Sequence changes in a nanobody designed against a DUF4194 protein

Target, a DUF4194 domain-containing protein from Morganellaceae: MSKFDRELQFIILNAAIDAYPYPTTIANFSDYVTDQIDTETEYKFRVNIAYLLEHGVIDIGLPRRITSLSIFDILESIIATKKGIDFMENDGGLSAILNVTTIKFHHDAIQEIANLIERTVQDPEDKQKFLTQLKQLPYETTKHISLELVSKGLTQIPDVVRWLGTYLN

Starting nanobody: QVQLQESGGGLVQSGGSLRLSCAASRNLSSISSSGWYRQAPGNQRELVASINRDGDTFYVDSVKGRFTISRDIAENTVYLQMNSLNPEDTAVYYCKGTYLDDDKYGIYWGKGTQVTVSS

Backbone model:
């Protein structure tokens, strides 16, 4: 068994999130501290806390190195970070929601342009050509198009074929 | 600066009771947790009990059912009621607090109070 314990990492993260914005307390770890913490249990806590600290999902609320603190001081000082909270949220947290909203606008905007090409371009060969070019746009170009659609709206771009021509050449 | 002062220690016969008090110089409403530790001669200081800001308690197995930690926020005092004492409970008992100090938590210890349980 690896000294890195995924279940223990989630126990530590959940305890920190439950206590947020305050540090954890001994009570948050009662399933592991039923007597004095034995050497093996202390070692597993120290390894996995150090790992979580390096990933930035928790912080220690004290200004000291964890190697200079007793295990009980460490267990009373763990604070979740926004990264740790977002990681444990079912929807990926605020950061993921903001990123999904951006990606959804990009995807929806490109799909709306594709729908306009389907409705307005009569020639089947031209229709397929424009749809293919639309799918092949570099990400930065499609991001710019999406942001422009968000800011201006589709109704401000009445000639979508000509407007896309400014990006496709 | 947080100051913690224990009282209530002393000599007691086996089976007896004592109540320890820990007076804090800072408002307990600003704490994360309070606790009691003990140290017998030649041993490391060990956890006995803790209580957090929500009132949740923790006890090590050797004292469950015999010891009760509590607090009085209005009096800024944490208590440890110790019943059914036996000679193995003999130690110096220390109060510990984790307090907010200028938006950082600090760990503070009392000077300790001696508890001696005679057979």
């Amino acid at each position: 068994m690896s000294k890195f314990d995924r279940e223990l990492q989630f126990i530590i993260l959940n305890a920190a999130i439950d206590a947020y914005p305050y540090p954890t307390t001994i009570a948050n770890f009662s399933d592991y501290v039923t007597d004095q913490i034995d050497t093996e249990t202390e070692y597993k806590f120290r390894v996995n806390i150090a790992y979580l600290l390096e990933h930035g999902v928790i912080d220690i609320g004290l200004p000291r190195r964890i190697t200079s603190l007793s295990i009980f001081d460490i267990l009373e000082s763990i604070i979740a970070t926004k990264k740790g909270i977002d990681f444990m949220e079912n929807d990926g947290g605020l950061s993921a929601i903001l990123n999904v909203t951006t990606i959804k606008f990009h995807h929806d905007a490109i799909q709306e342009i594709a729908n306009l090409i389907e409705r307005t371009v009569q020639d089947p060969e031209d229709k397929q050509k424009f749809l293919t070019q639309l799918k092949q746009l570099p990400y930065e170009t499609t991001k710019h198009i999406s942001l422009e659609l968000v800011s201006k709206g589709l109704t401000q771009i009445p000639d979508v074929v000509r407007w896309l021509g400014t990006y496709l050449n | 600066q947080v100051q913690l002062q224990e009282s209530g220690g002393g000599l007691v016969q086996s089976g007896g009771s004592l109540r320890l008090s820990c007076a804090a110089s800072r408002n307990l409403s600003s704490i994360s947790s309070s606790g009691w530790y003990r140290q017998a001669p030649g041993n490391q200081r060990e956890l006995v009990a803790s209580i957090n800001r929500d009132g949740d308690t923790f006890y090590v197995d050797s004292v469950k059912g015999r010891f009760t930690i509590s607090r009085d926020i209005a009096e800024n005092t944490v208590y440890l009621q110790m019943n059914s004492l036996n000679p193995e409970d003999t130690a110096v008992y220390y109060c510990k607090g984790t307090y907010l100090d200028d938006d950082k938590y600090g760990i503070y210890w009392g000077k300790g109070t001696q508890v001696t349980v005679s057979s």

The site combines target helices bearing Ile26, Ser30, Phe72, Asp73 and Glu76 with loops around Pro23, Thr34 and Leu62. The nanobody meets it with all three CDRs and part of its framework. Every structure and binding outcome here is computed, not measured. Residues are numbered sequentially along each chain, not by an antibody scheme, and all changes are in the binder.

Trial 1. Asp56→Asn replaces a CDR2 residue that only grazes target Ala27. The change is predicted to weaken binding. The variant has no reliable docked position. The side chains are similar in shape, so the lost charge may matter, though the contacts do not show why.

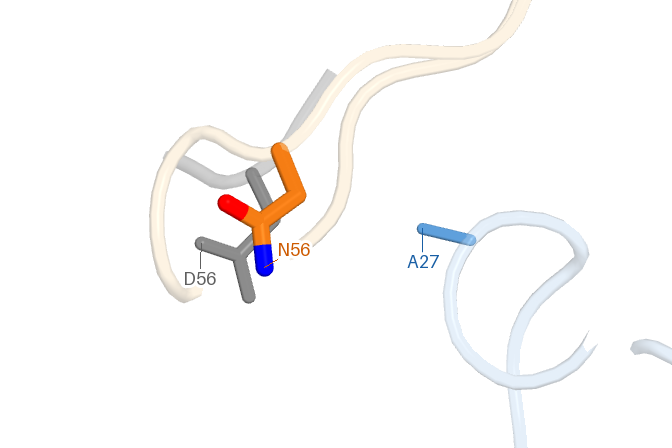
Asp56→Asn beside target Ala27, with the old side chain gray, the new one orange and target residues blue. Each close-up shows one of several predicted models, with close polar atoms joined by dashes; a bond that most other predictions lack is treated as absent in the text.

Trial 2. Phe58→Leu in CDR2 comes with Lys104→His in CDR3. Phe58 rests against target Ile26, Ser30 and Val33, while Lys104 has no lasting contact. Predicted effect on affinity: strongly beneficial, and both changes are carried forward. Leu58 keeps those neighbours and adds target Ala27, His104 also stays clear of the target, and binder Asp61 stops touching target Asp35. Leucine may fit this largely nonpolar patch better than a flat ring, but neither change can be credited alone.

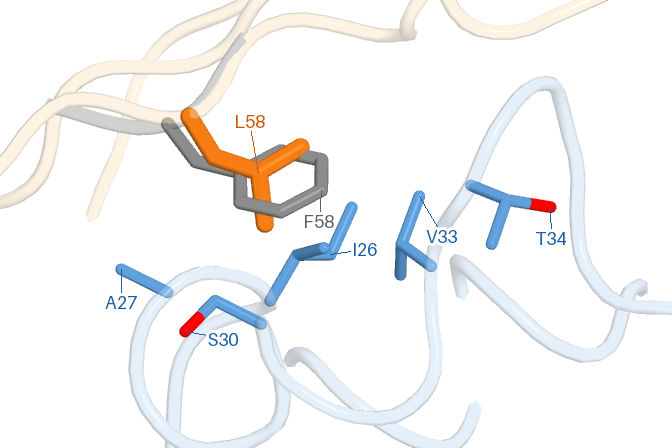
Phe58→Leu among target Ile26, Ala27, Ser30, Val33 and Thr34.

Trial 3. Asn52→Phe replaces a CDR2 residue that lies against target Thr25 and hydrogen bonds to it. The change renders the binder far less potent at binding the target in the prediction. No dependable complex emerges. Phenylalanine cannot supply that hydrogen bond and probably crowds the space.

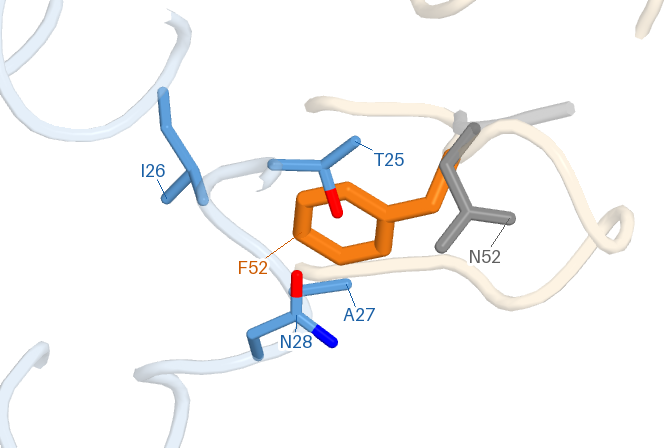
Asn52→Phe, overlaid on the earlier design's pose, near target Thr25, Ile26, Ala27 and Asn28.

Trial 4. Ser50→Trp in CDR2 is paired with Tyr105→Phe in CDR3. Ser50 brushes target Ile26, Ala27 and Glu76, and Tyr105 leans on target Pro23. The modelled interaction loses much strength against the best design so far. The variant cannot be placed with confidence. Tryptophan may be too bulky, though the missing tyrosine hydroxyl could also contribute.

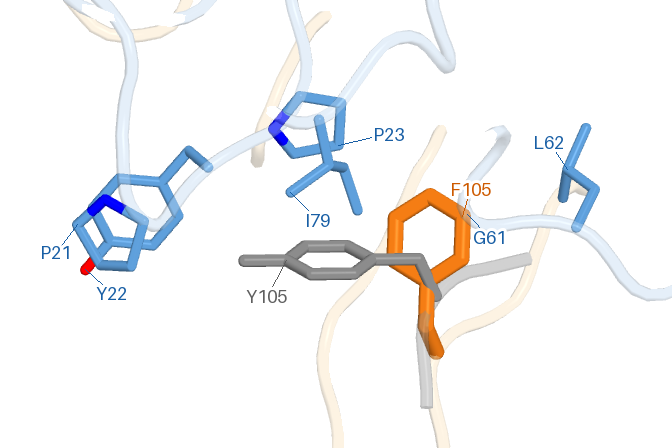
Tyr105→Phe, overlaid on the earlier design's pose, near target Pro21, Tyr22, Pro23, Gly61, Leu62 and Ile79.

Trial 5. Thr98→Ser trims a CDR3 residue in faint contact with target Glu76. The change has essentially no effect on predicted binding, and threonine stays. Ser98 hydrogen bonds to Glu76, but an extra polar bond may do little more than replace bonds to water.

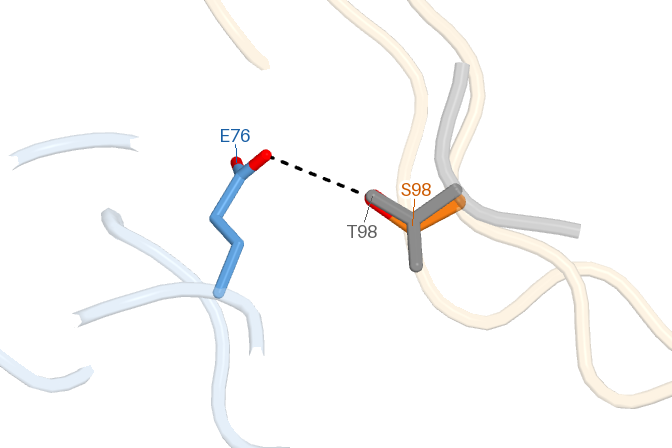
Thr98→Ser beside target Glu76.

Trial 6. Ser32→Asn lengthens a CDR1 residue that sits against target Pro23. Expected effect on affinity: beneficial, and the change is kept. Asn32 hydrogen bonds to the backbone of Pro23. Proline has no backbone NH, so its carbonyl is the partner, and the longer amide probably reaches it more readily than serine does.

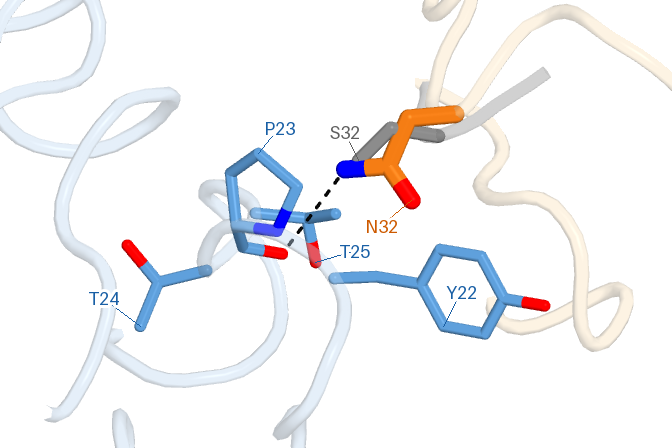
Ser32→Asn near target Tyr22, Pro23, Thr24 and Thr25.

Trial 7. Asp56→Arg reverses the charge of the residue grazing target Ala27. The change is predicted to render the binder much less potent at binding the target. Arg56 does form a salt bridge with target Asp18 and presses against Ala27, and binder Tyr105 gains contact with target Glu76. However, binder Leu47 leaves target Ile26, and binder Ser62 loses its hydrogen bonds to target Asp35. The new bridge may come at the cost of the framework's fit.

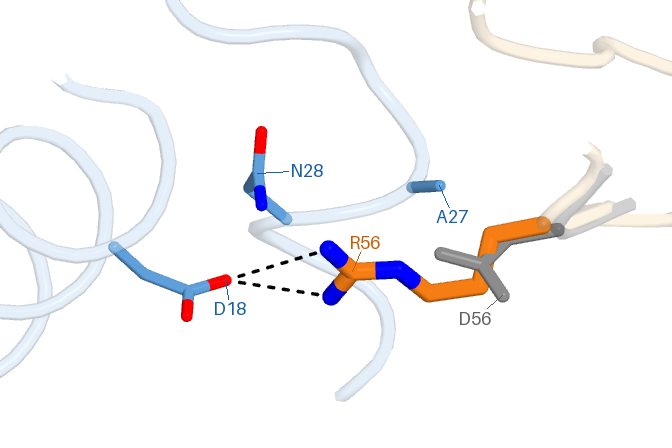
Asp56→Arg near target Asp18, Ala27 and Asn28.

Trial 8. Arg53→Lys and Asp56→Glu preserve both charges in CDR2. Arg53 lies against target Tyr22, and Asp56 skims target Ala27. The variant's computed interaction roughly keeps the strength of the best design so far, and the pair is not adopted. Lys53 and Glu56 reproduce the old contacts, suggesting that these positions tolerate similar side chains.

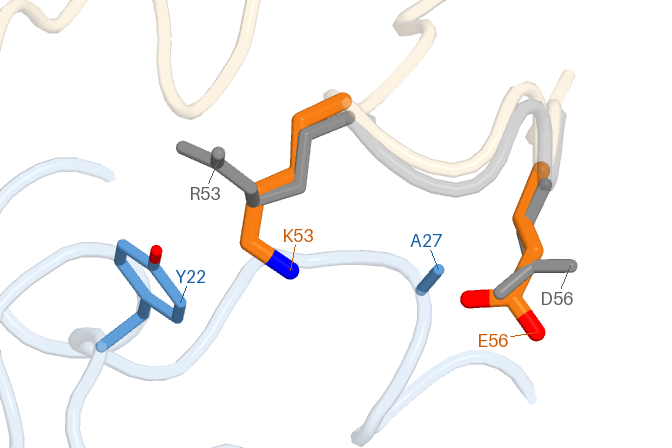
Arg53→Lys and Asp56→Glu beside target Tyr22 and Ala27.

Trial 9. Thr98→Met replaces a residue that now rests against target Glu76. The change improves predicted binding and is carried forward. Met98 reaches target Pro23, Leu62, Glu76 and Ser77. Meanwhile binder Leu100 gives up contact with Pro23, and binder Tyr105 no longer nestles against target Gly61 and Leu62. A long, flexible, nonpolar side chain seems to fill space that threonine and serine leave open.

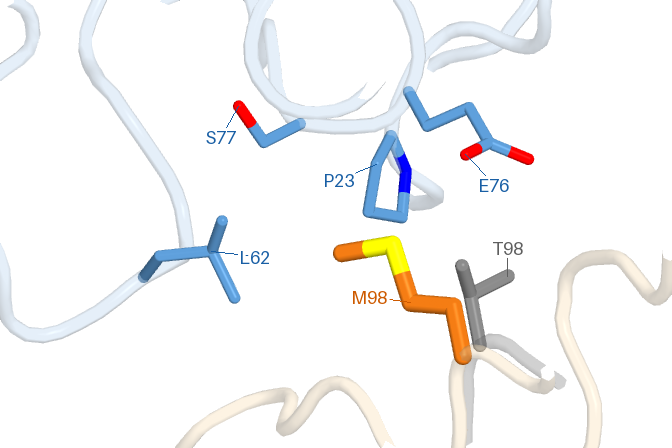
Thr98→Met among target Pro23, Leu62, Glu76 and Ser77.

Trial 10. Ser50→Gly removes a side chain in marginal contact with target Ile26. Predicted effect on affinity: detrimental. Gly50 still skims Ile26 and binder Val60 gains contact with target Thr34, but binder Glu46 and Leu47 lose their contact and backbone hydrogen bond, respectively, with target Gln36. Glycine may loosen the strand that helps position these framework residues.

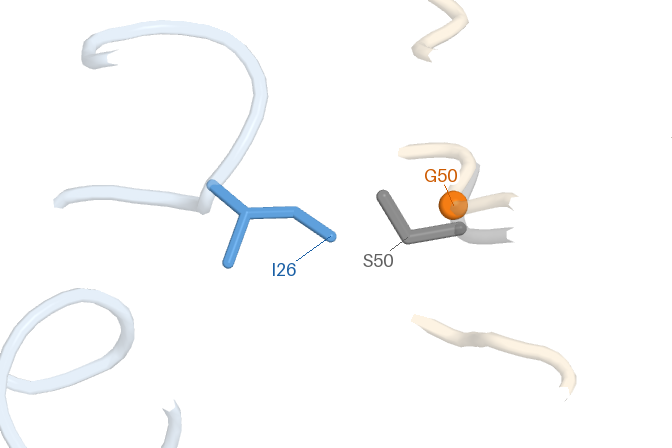
Ser50→Gly beside target Ile26.

Trial 11. Tyr105→Glu replaces a residue that lies against target Pro23 and shares a backbone-to-backbone hydrogen bond with target Gly61. In the model, this renders the binder less potent at binding the target. Glu105 only brushes Gly61. Binder Leu100 picks up target Tyr22 and Pro23, while binder Met98 loses Pro23, Glu76 and Ser77. The ring probably helps hold CDR3 in shape, and a carboxylate is a poor substitute against proline.

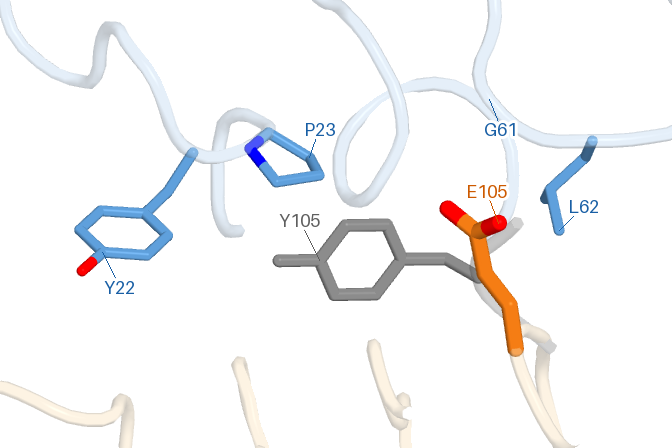
Tyr105→Glu near target Tyr22, Pro23, Gly61 and Leu62.

Trial 12. Asn52→His and Arg53→Ile alter the neighbours that hydrogen bond to target Thr25 and lean on target Tyr22, respectively. The predicted interaction loses a great deal of strength against the best design so far. No trustworthy binding position is found. As in trial 3, a ring at 52 may fit badly, but the isoleucine could also be responsible.

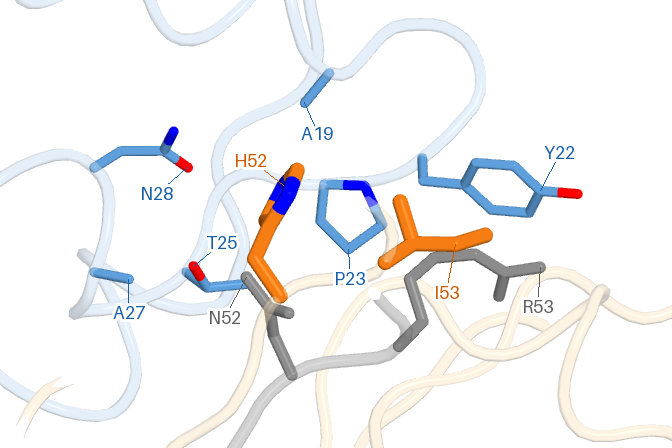
Asn52→His and Arg53→Ile near target Ala19, Tyr22, Pro23, Thr25, Ala27 and Asn28.

Trial 13. Asp56→Ser puts a small neutral residue in place of the acid grazing target Ala27. The change is expected to weaken binding. Ser56 makes no lasting contact. Binder Leu47 trades target Ile26 for Val33 and loses its bond to target Gln36, while binder Asp61 replaces Glu46 as the acid close to target Asp35. Together, the variants at 56 suggest a preference for negative charge, which the direct contacts do not explain.

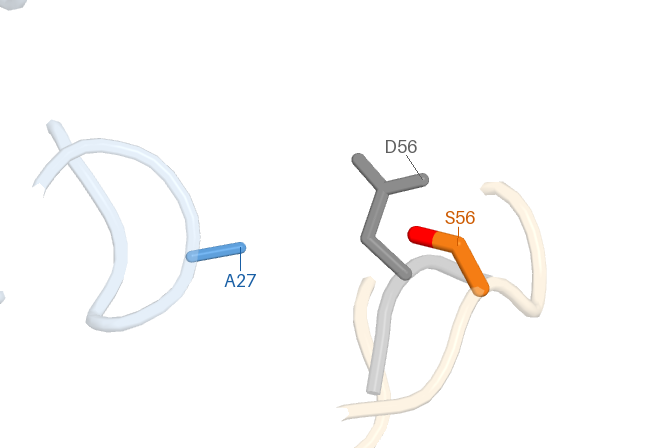
Asp56→Ser beside target Ala27.

Trial 14. Arg53→Trp accompanies Leu58→Val. Arg53 rests on target Tyr22, and Leu58 covers target Ile26, Ser30 and Val33. Computed effect on affinity: detrimental. Trp53 hardly meets Tyr22, and Val58 gains target Ala27 but loses Val33. Binder Leu47 shifts from Ile26 to Val33, while binder Ser50 settles against Ile26. Valine may be too short or tryptophan poorly placed, and the pair does not separate these possibilities.

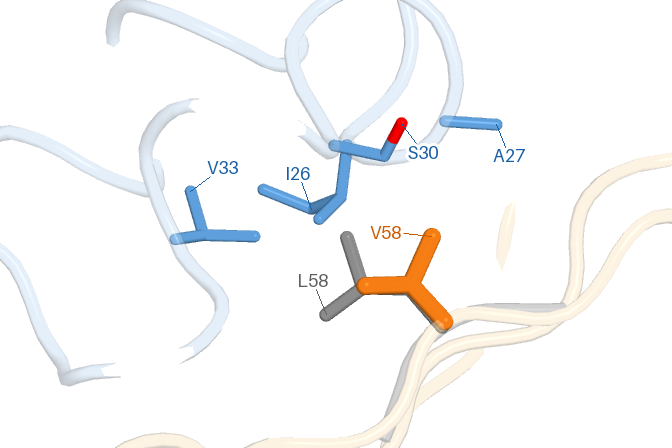
Leu58→Val among target Ile26, Ala27, Ser30 and Val33.

Trial 15. Ser50→Thr adds a methyl group to the residue brushing target Ile26. This renders the binder neither more nor less potent in the prediction, and serine stays. Thr50 makes the same light contact, so a small hydroxyl-bearing side chain appears sufficient.

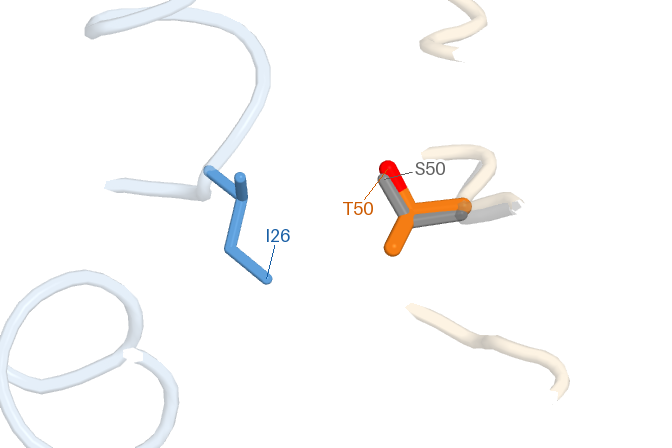
Ser50→Thr beside target Ile26.

Trial 16. Arg53→Asn comes with Tyr105→Arg. Arg53 lies along target Tyr22, while Tyr105 covers target Pro23 and bonds backbone to backbone with target Gly61. The modelled interaction loses considerable strength against the best design so far. Asn53 has no stable contact, and Arg105 hydrogen bonds to the Gly61 backbone but leaves Pro23 to binder Leu100. Backbone bonds from binder Leu47 to target Gln36 and from binder Ser62 to target Asp35 also disappear. Either change could contribute, since each gives up packing against the same target loop.

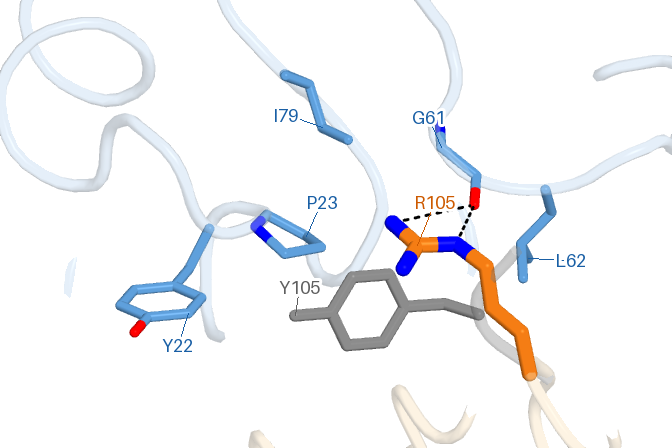
Tyr105→Arg near target Tyr22, Pro23, Gly61, Leu62 and Ile79.

The best design overall comes from trial 9 and carries Ser32→Asn, Phe58→Leu, Thr98→Met and Lys104→His. It is predicted to bind far better than the start, with a confidently modelled interface.

Final nanobody: QVQLQESGGGLVQSGGSLRLSCAASRNLSSINSSGWYRQAPGNQRELVASINRDGDTLYVDSVKGRFTISRDIAENTVYLQMNSLNPEDTAVYYCKGMYLDDDHYGIYWGKGTQVTVSS

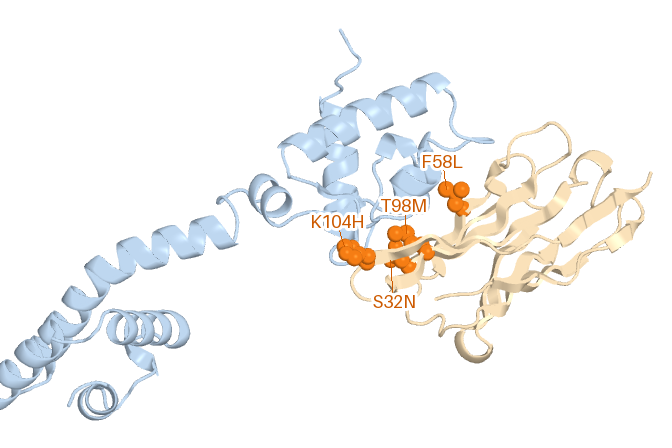
The final complex, with the target pale blue, the binder pale orange and side chains that differ from the start as orange spheres.

Against this target, the predictions favor close packing edged with well-placed hydrogen bonds. In CDR3, they favor methionine at 98 and tyrosine at 105 around target Pro23. In CDR1, they favor asparagine at 32 for that proline's backbone. CDR2 does best with asparagine at 52 for target Thr25, a long basic side chain at 53 for target Tyr22, serine or threonine at 50, and an acid at 56. Leucine at 58 appears to suit target Ile26 and Val33, although it was introduced only together with His104.

Other parts of the interface were never varied. Binder Lys96 forms salt bridges with target Asp73 and Glu76, binder Ser33 bonds to Glu76, and binder Ile107 meets target Leu62. In the framework, Tyr37 and Leu47 cover target Phe72, while Leu47, Asp61 and Ser62 hydrogen bond along target Thr34 to Gln36.

The predictions disfavor phenylalanine at 52, glycine at 50, glutamate at 105 and loss of the acid at 56. On the weaker evidence of paired changes, they also disfavor tryptophan at 50, histidine at 52, uncharged residues at 53 and arginine at 105. A new salt bridge or hydrogen bond is no guarantee of better predicted binding, especially when contacts elsewhere are lost.